Mutations in a minibinder designed against an ArsR/SmtB family transcription factor

The target was an ArsR/SmtB family transcription factor from Ezakiella.

Target sequence: MEEKYIFNEDTVYDFVEMLKALADSSRLKIIHALMDGTLCVSDISEKTGLGQSLVSHHLSILRAVRAVKPRREGKNIFYTIDDDHVKDIFVKGMNHVSHK

Starting binder sequence: SPFGNPQTEEELREAMLRFFRELARVLRRLGQDSLADVVEHLIAKVEAGESLEETLNVAIEVVEQIDDPEARERLRQQGAGAKASVDRIKARQ

Every structure and effect described here came from a model's prediction of the interface, not from measurement.

1. The binder mutation H41Q made the modelled interaction stronger. H41, on helix 2, had rested against target H57 and I61. Glutamine gave up I61 but stayed against H57 and formed a hydrogen bond to it, as did binder K45, a turn further along. A flexible amide can probably meet an imidazole at a better angle than a second rigid ring can. This variant became the parent sequence.

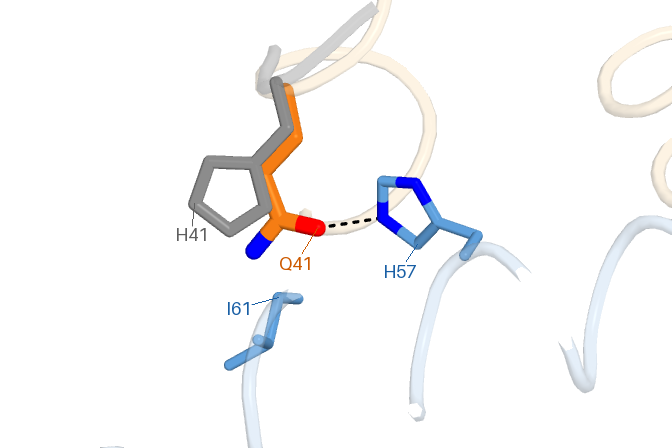
H41Q beside target H57 and I61, with the old side chain in gray, the new one in orange and target residues in blue. These views use one predicted model apiece and draw its polar contacts as dashes; the text counts only contacts that most of the models share.

2. With V38T, E61D and Q78I, the binder was more likely to bind, by the model. On helix 3, E61 had hydrogen-bonded to target S53 and to the backbone of S53 and L54. The shorter D61 kept only the backbone bonds and lay against target G51 and L54. A target helix begins here, and aspartate is well suited to capping its exposed NH groups. On helix 2, V38 had leaned on target L54 and H57, whereas T38 only brushed these and H58. Position 78, on helix 4, stayed out of contact, and binder K45 lost its hydrogen bond. The gain could not be assigned to one mutation, and all three were carried forward.

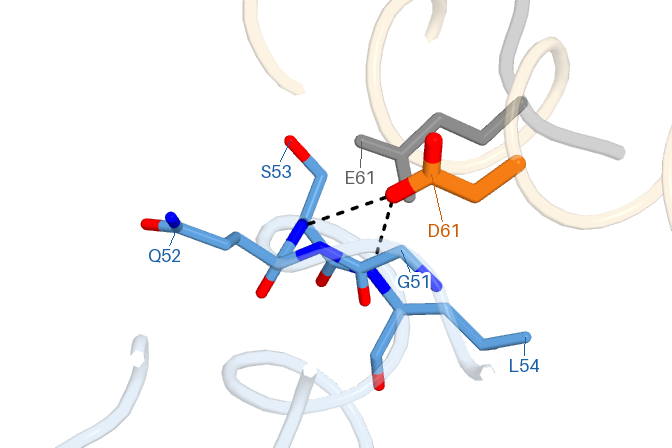
E61D with target G51, Q52, S53 and L54.

3. Combining Q41H, V58Y and V62M greatly weakened the modelled interaction, and the model could no longer place the binder reliably. In the parent sequence, V58 on helix 3 sat against target S53, L54 and H57, with V62 also against L54. Larger side chains may have crowded this close fit, while position 41 reverted to the less favored histidine. The parent sequence was kept.

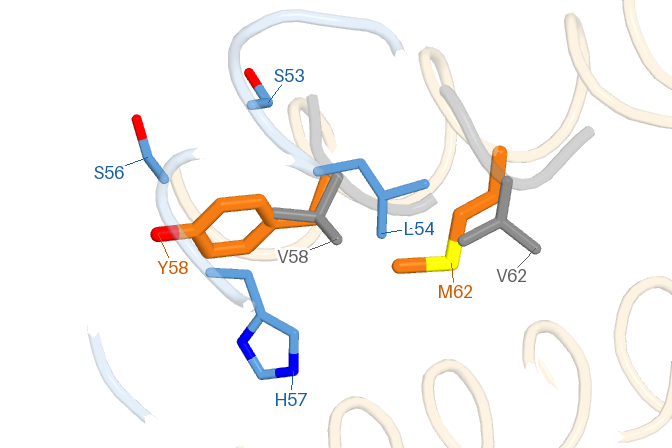
V58Y and V62M with target S53, L54, S56 and H57.

4. The variant carrying S34Y, N57Y and V58H was far less likely to bind, by the model. S34 on helix 2 had hydrogen-bonded to target D24, and binder N57 on helix 3 had grazed target S53. No dependable complex emerged. Three rings in place of small side chains, one of them at the central V58, plausibly held the surfaces apart. None was retained.

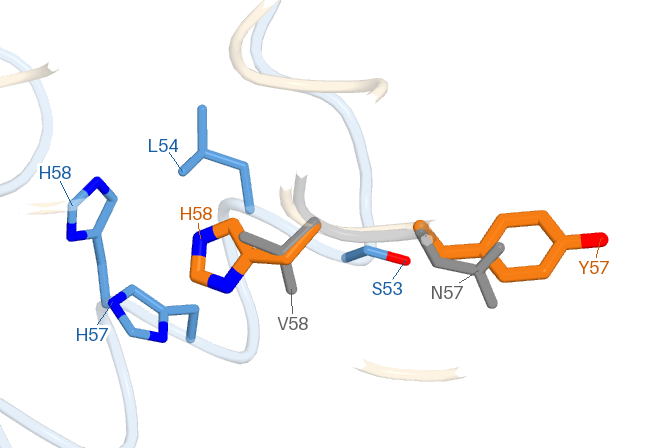
V58H and N57Y, overlaid on the earlier pose, with target S53, L54, H57 and H58.

5. Q41M, L42E and D61S left the modelled interaction much weaker, with the binder's position uncertain. Methionine could not reproduce the amide's hydrogen bond to target H57, and glutamate put a charge where L42, on helix 2, had lightly met the same histidine. Serine, shorter than aspartate and neutral, was probably a poorer partner for the backbone of target S53 and L54. The parent sequence stood.

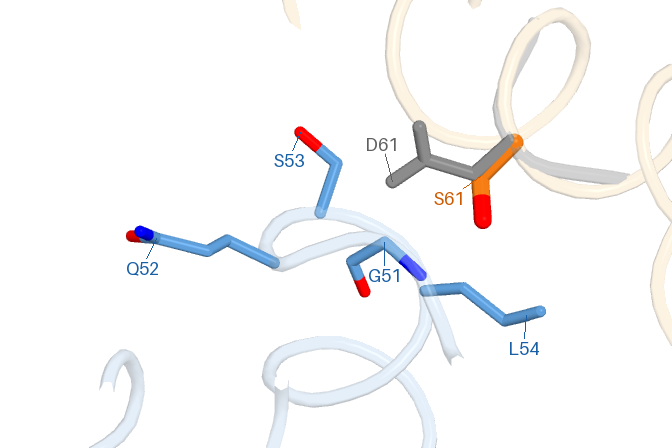
D61S, overlaid on the earlier pose, with target G51, Q52, S53 and L54.

6. After L35N, E50D and A82G, the modelled interaction grew stronger. L35 on helix 2 had made no lasting contact, and asparagine just reached target S26. Binder positions 50, in a loop, and 82, on helix 4, stayed clear of the target before and after. Such a small change in contacts did not explain the gain, which may have come from adjustments within the binder. This variant became the parent sequence.

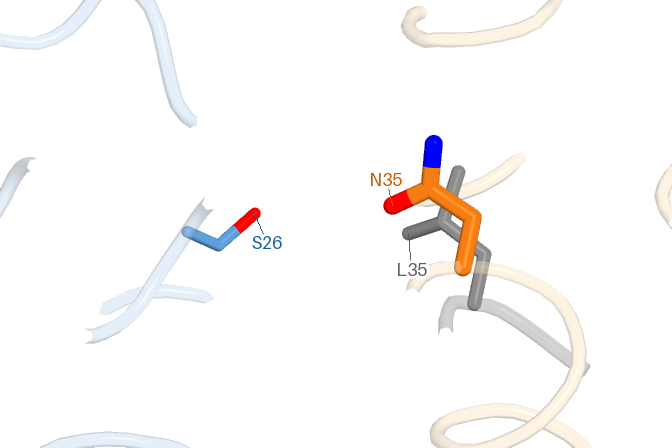
L35N beside target S26.

7. Q41K, K45A and D61S made binding far less likely, by the model, which found no convincing arrangement of the two chains. Lysine replaced the amide bonded to target H57, and alanine removed K45's marginal contact with that residue. The carboxylate at binder position 61 was again missing, suggesting a cause shared with variant 5, although both also changed Q41. The mutations were dropped.

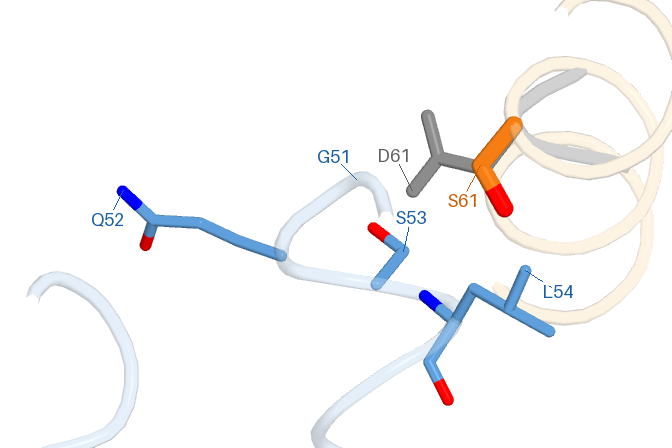
D61S, superimposed on the earlier pose, with target G51, Q52, S53 and L54.

8. Introducing L42N, K45Y and Q65E sharply weakened the modelled interaction. L42 and K45 had only skimmed target H57, while Q65 on helix 3 lay against L50 in a target loop. A charge beside that leucine, or altered packing along helix 2, could have been responsible, but the predicted complex was too uncertain to distinguish them. The parent sequence was unchanged.

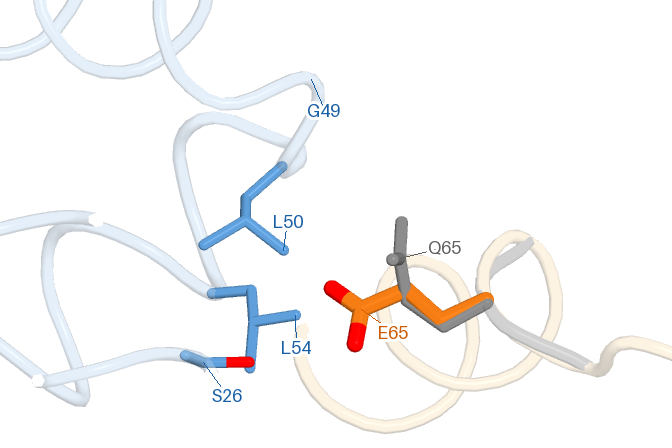
Q65E, overlaid on the earlier pose, with target S26, G49, L50 and L54.

9. With T38Y, V62Y and Q65K, the binder was much less likely to bind, by the model, and had no well-defined position. In the current parent sequence, T38 nestled against target H58 and V62 against L54. Tyrosines probably overfilled spaces suited to short, branched side chains, and lysine brought a charge toward target L50. The variant was set aside.

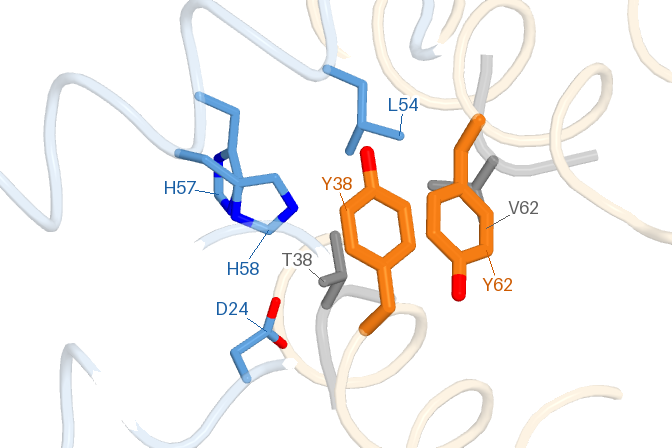
T38Y and V62Y, overlaid on the earlier pose, with target D24, L54, H57 and H58.

10. The modelled interaction became much weaker with Q41N, L42F and V62T. Asparagine, one methylene shorter than glutamine, lost the hydrogen bond to target H57 and made no persistent contact. F42 pressed against H57 more fully than leucine had, but T62 kept only a glancing contact with target L54. Putting a hydroxyl in place of a methyl beside that leucine may have been costly, and the extra aromatic contact did not rescue the combination. It was not kept.

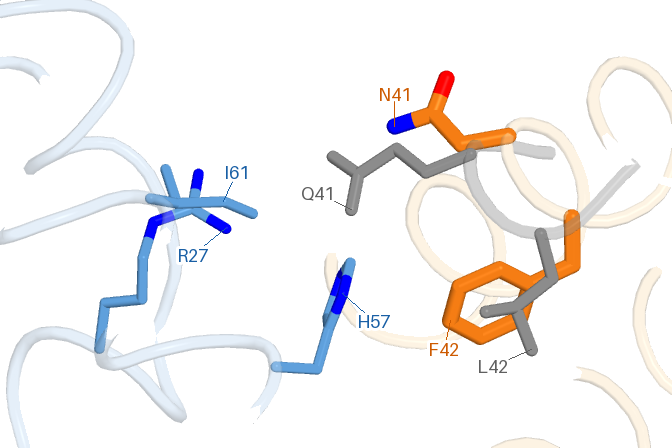
Q41N and L42F with target R27, H57 and I61.

11. Q41R, D61F and Q65K together made the binder far less likely to bind, by the model, and no trustworthy complex was obtained. A phenyl ring could not accept hydrogen bonds from the backbone of target S53 and L54, and was probably too large beside G51. The other mutations replaced neutral glutamines at target H57 and L50 with long cations. The parent sequence was retained.

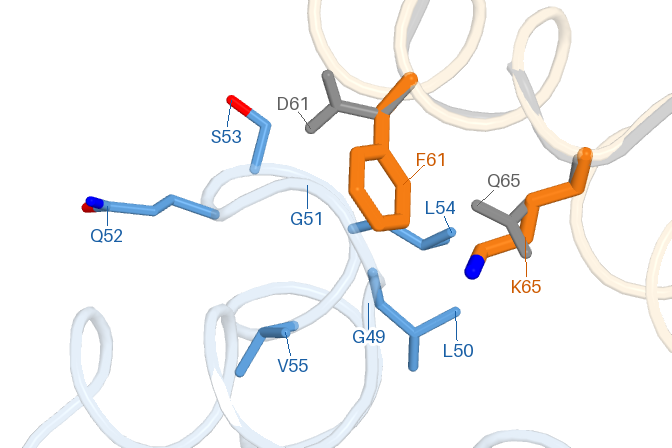
D61F and Q65K, overlaid on the earlier pose, with target residues G49 through V55.

12. S34N, N57Q and D61L weakened the modelled interaction greatly, leaving the docking unresolved. S34 by now only brushed target D24 and S25, and binder N57 was similarly peripheral at target S53. Leucine resembles aspartate in shape but cannot cap a helix. Since Q41 was intact and the other changes were mild, this pointed more directly to a need for the carboxylate, without isolating it. Nothing was carried forward.

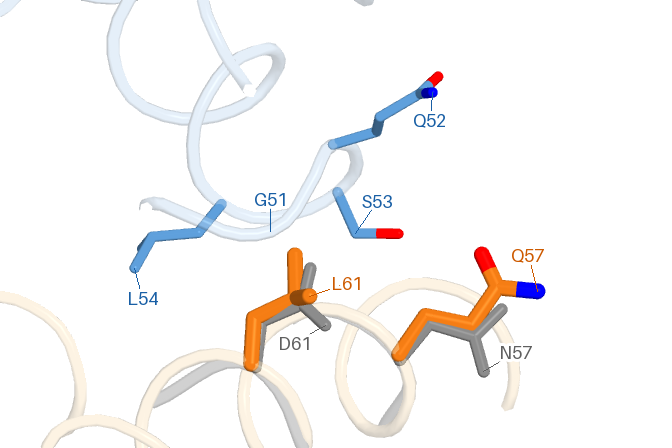
D61L and N57Q, overlaid on the earlier pose, with target G51, Q52, S53 and L54.

13. The N35R, Q41Y and D61S variant was much less likely to bind, by the model, and could not be positioned with confidence. Arginine added bulk where N35 had just reached target S26, and tyrosine replaced the amide at target H57 with a large ring. Serine again stood in for the capping aspartate, which could itself have accounted for the loss. The parent sequence remained in place.

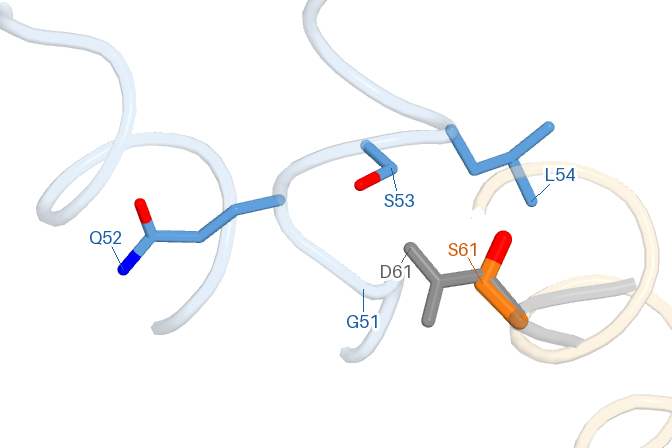
D61S, placed on the earlier pose, with target G51, Q52, S53 and L54.

14. S34H, Q41D and L42D gave a far weaker modelled interaction. H34 settled against target D24, which serine had only skimmed. However, D41 lost its hold on target H57, D42 only grazed it, and the unchanged binder V58 came away from target L54. Adjacent carboxylates, one replacing a leucine, may have disturbed helix 2 and loosened the neighboring hydrophobic contact. The variant was discarded.

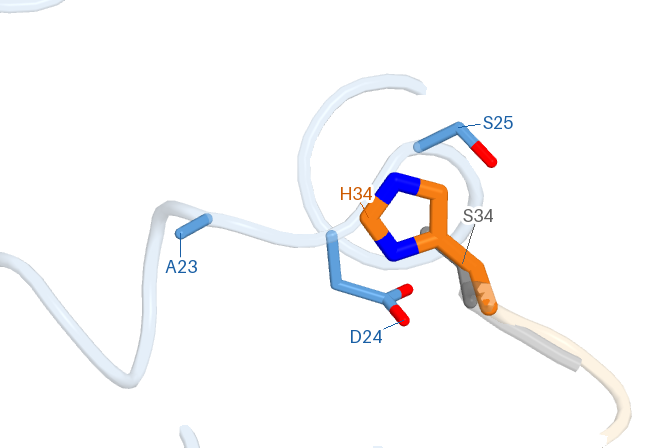
S34H with target A23, D24 and S25.

15. With R13E, Q41D and N57D, the modelled interaction was essentially unchanged. Position 13, on helix 1, remained out of contact, and binder D57 grazed target S53 as asparagine had. D41 lost the hydrogen bond to target H57 and only brushed H57 and I61. That bond was therefore apparently dispensable here, unless the other mutations compensated, which shifted suspicion in variants 10 and 14 toward the changes accompanying position 41. The parent sequence was kept.

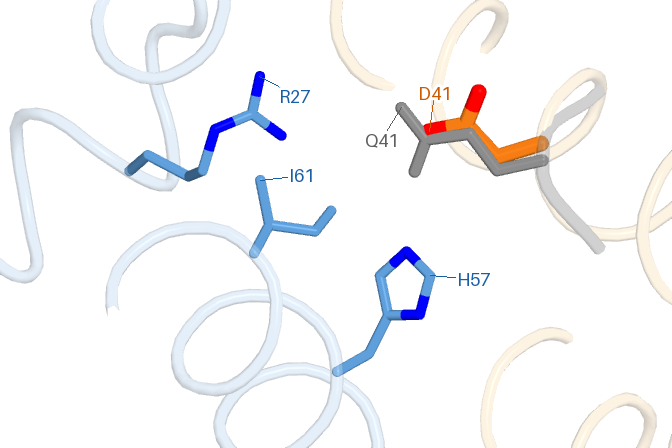
Q41D with target R27, H57 and I61.

16. T38E, V62Y and Q65M made binding much less likely, by the model, with no reliable placement of the binder. Glutamate added length and charge where T38 met target H58, and tyrosine again replaced the compact valine at target L54. Methionine might have suited target L50, but any benefit was hidden. Crowding seemed the likeliest explanation, and none of the mutations was adopted.

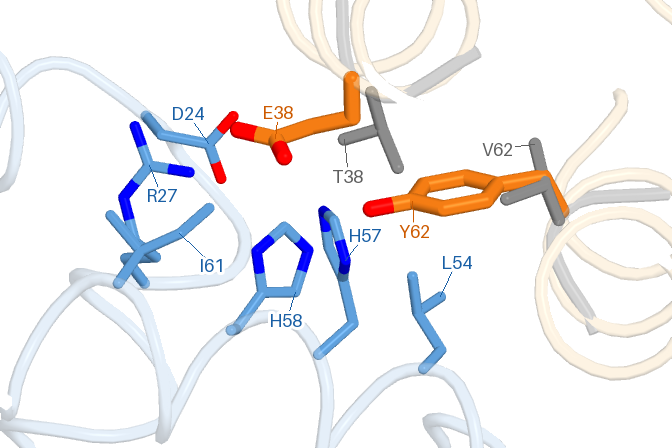
T38E and V62Y, overlaid on the earlier pose, with target D24, R27, L54, H57, H58 and I61.

17. T38W, L42A and K45R left a much weaker modelled interaction and an ill-defined complex. Tryptophan was probably too large for the space at target H58. L42 and K45 had met target H57 only lightly, though trimming leucine to alanine may also have removed support within the binder. The parent sequence stood.

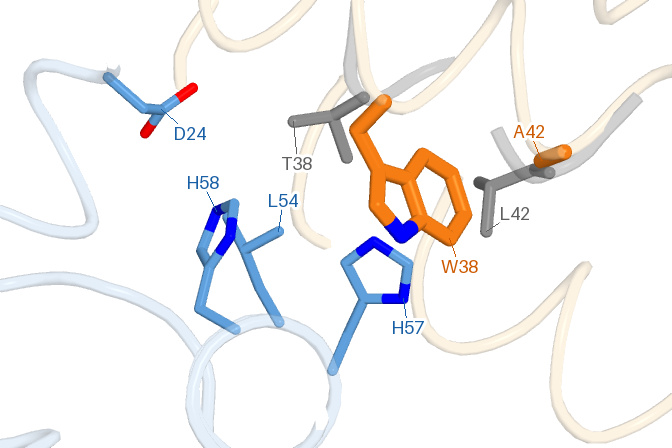
T38W and L42A, overlaid on the earlier pose, with target D24, L54, H57 and H58.

The best design was variant 6, which carried L35N, V38T, H41Q, E50D, E61D, Q78I and A82G. Its modelled interaction was far stronger than that of the starting binder, and its interface was predicted with confidence.

Final binder sequence: SPFGNPQTEEELREAMLRFFRELARVLRRLGQDSNADTVEQLIAKVEAGDSLEETLNVAIDVVEQIDDPEARERLRQIGAGGKASVDRIKARQ

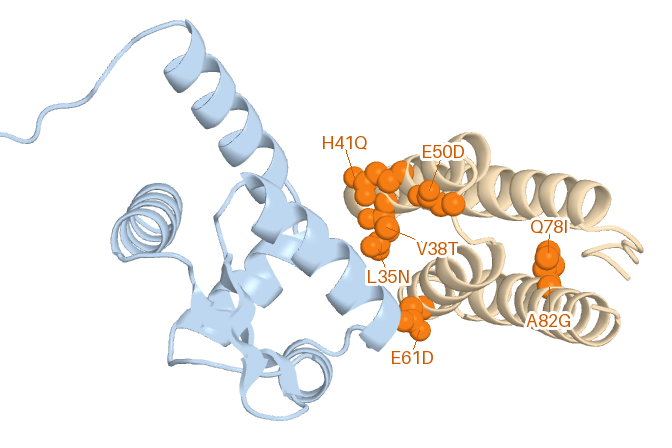
The final complex, with the target in pale blue, the binder in pale orange and side chains that differ from the start as orange spheres.

The predictions favored a close fit of binder helices 2 and 3 against the target surface from L50 to H58. On helix 3, they favored a carboxylate at position 61, aspartate in the best design, to meet the backbone of target S53 and L54. Compact hydrophobic valines at 58 and 62 covered target L54, and neutral Q65 lay against target L50. On helix 2, they favored a small side chain at 38, threonine against target H58, and glutamine at 41 to hydrogen-bond with target H57, although aspartate was tolerated there in one combination.

They disfavored variants that removed the carboxylate at binder position 61, enlarged 38, 58 or 62, or replaced L42 or Q65. Only H41Q was tested alone, so these other preferences were inferred from combinations of mutations.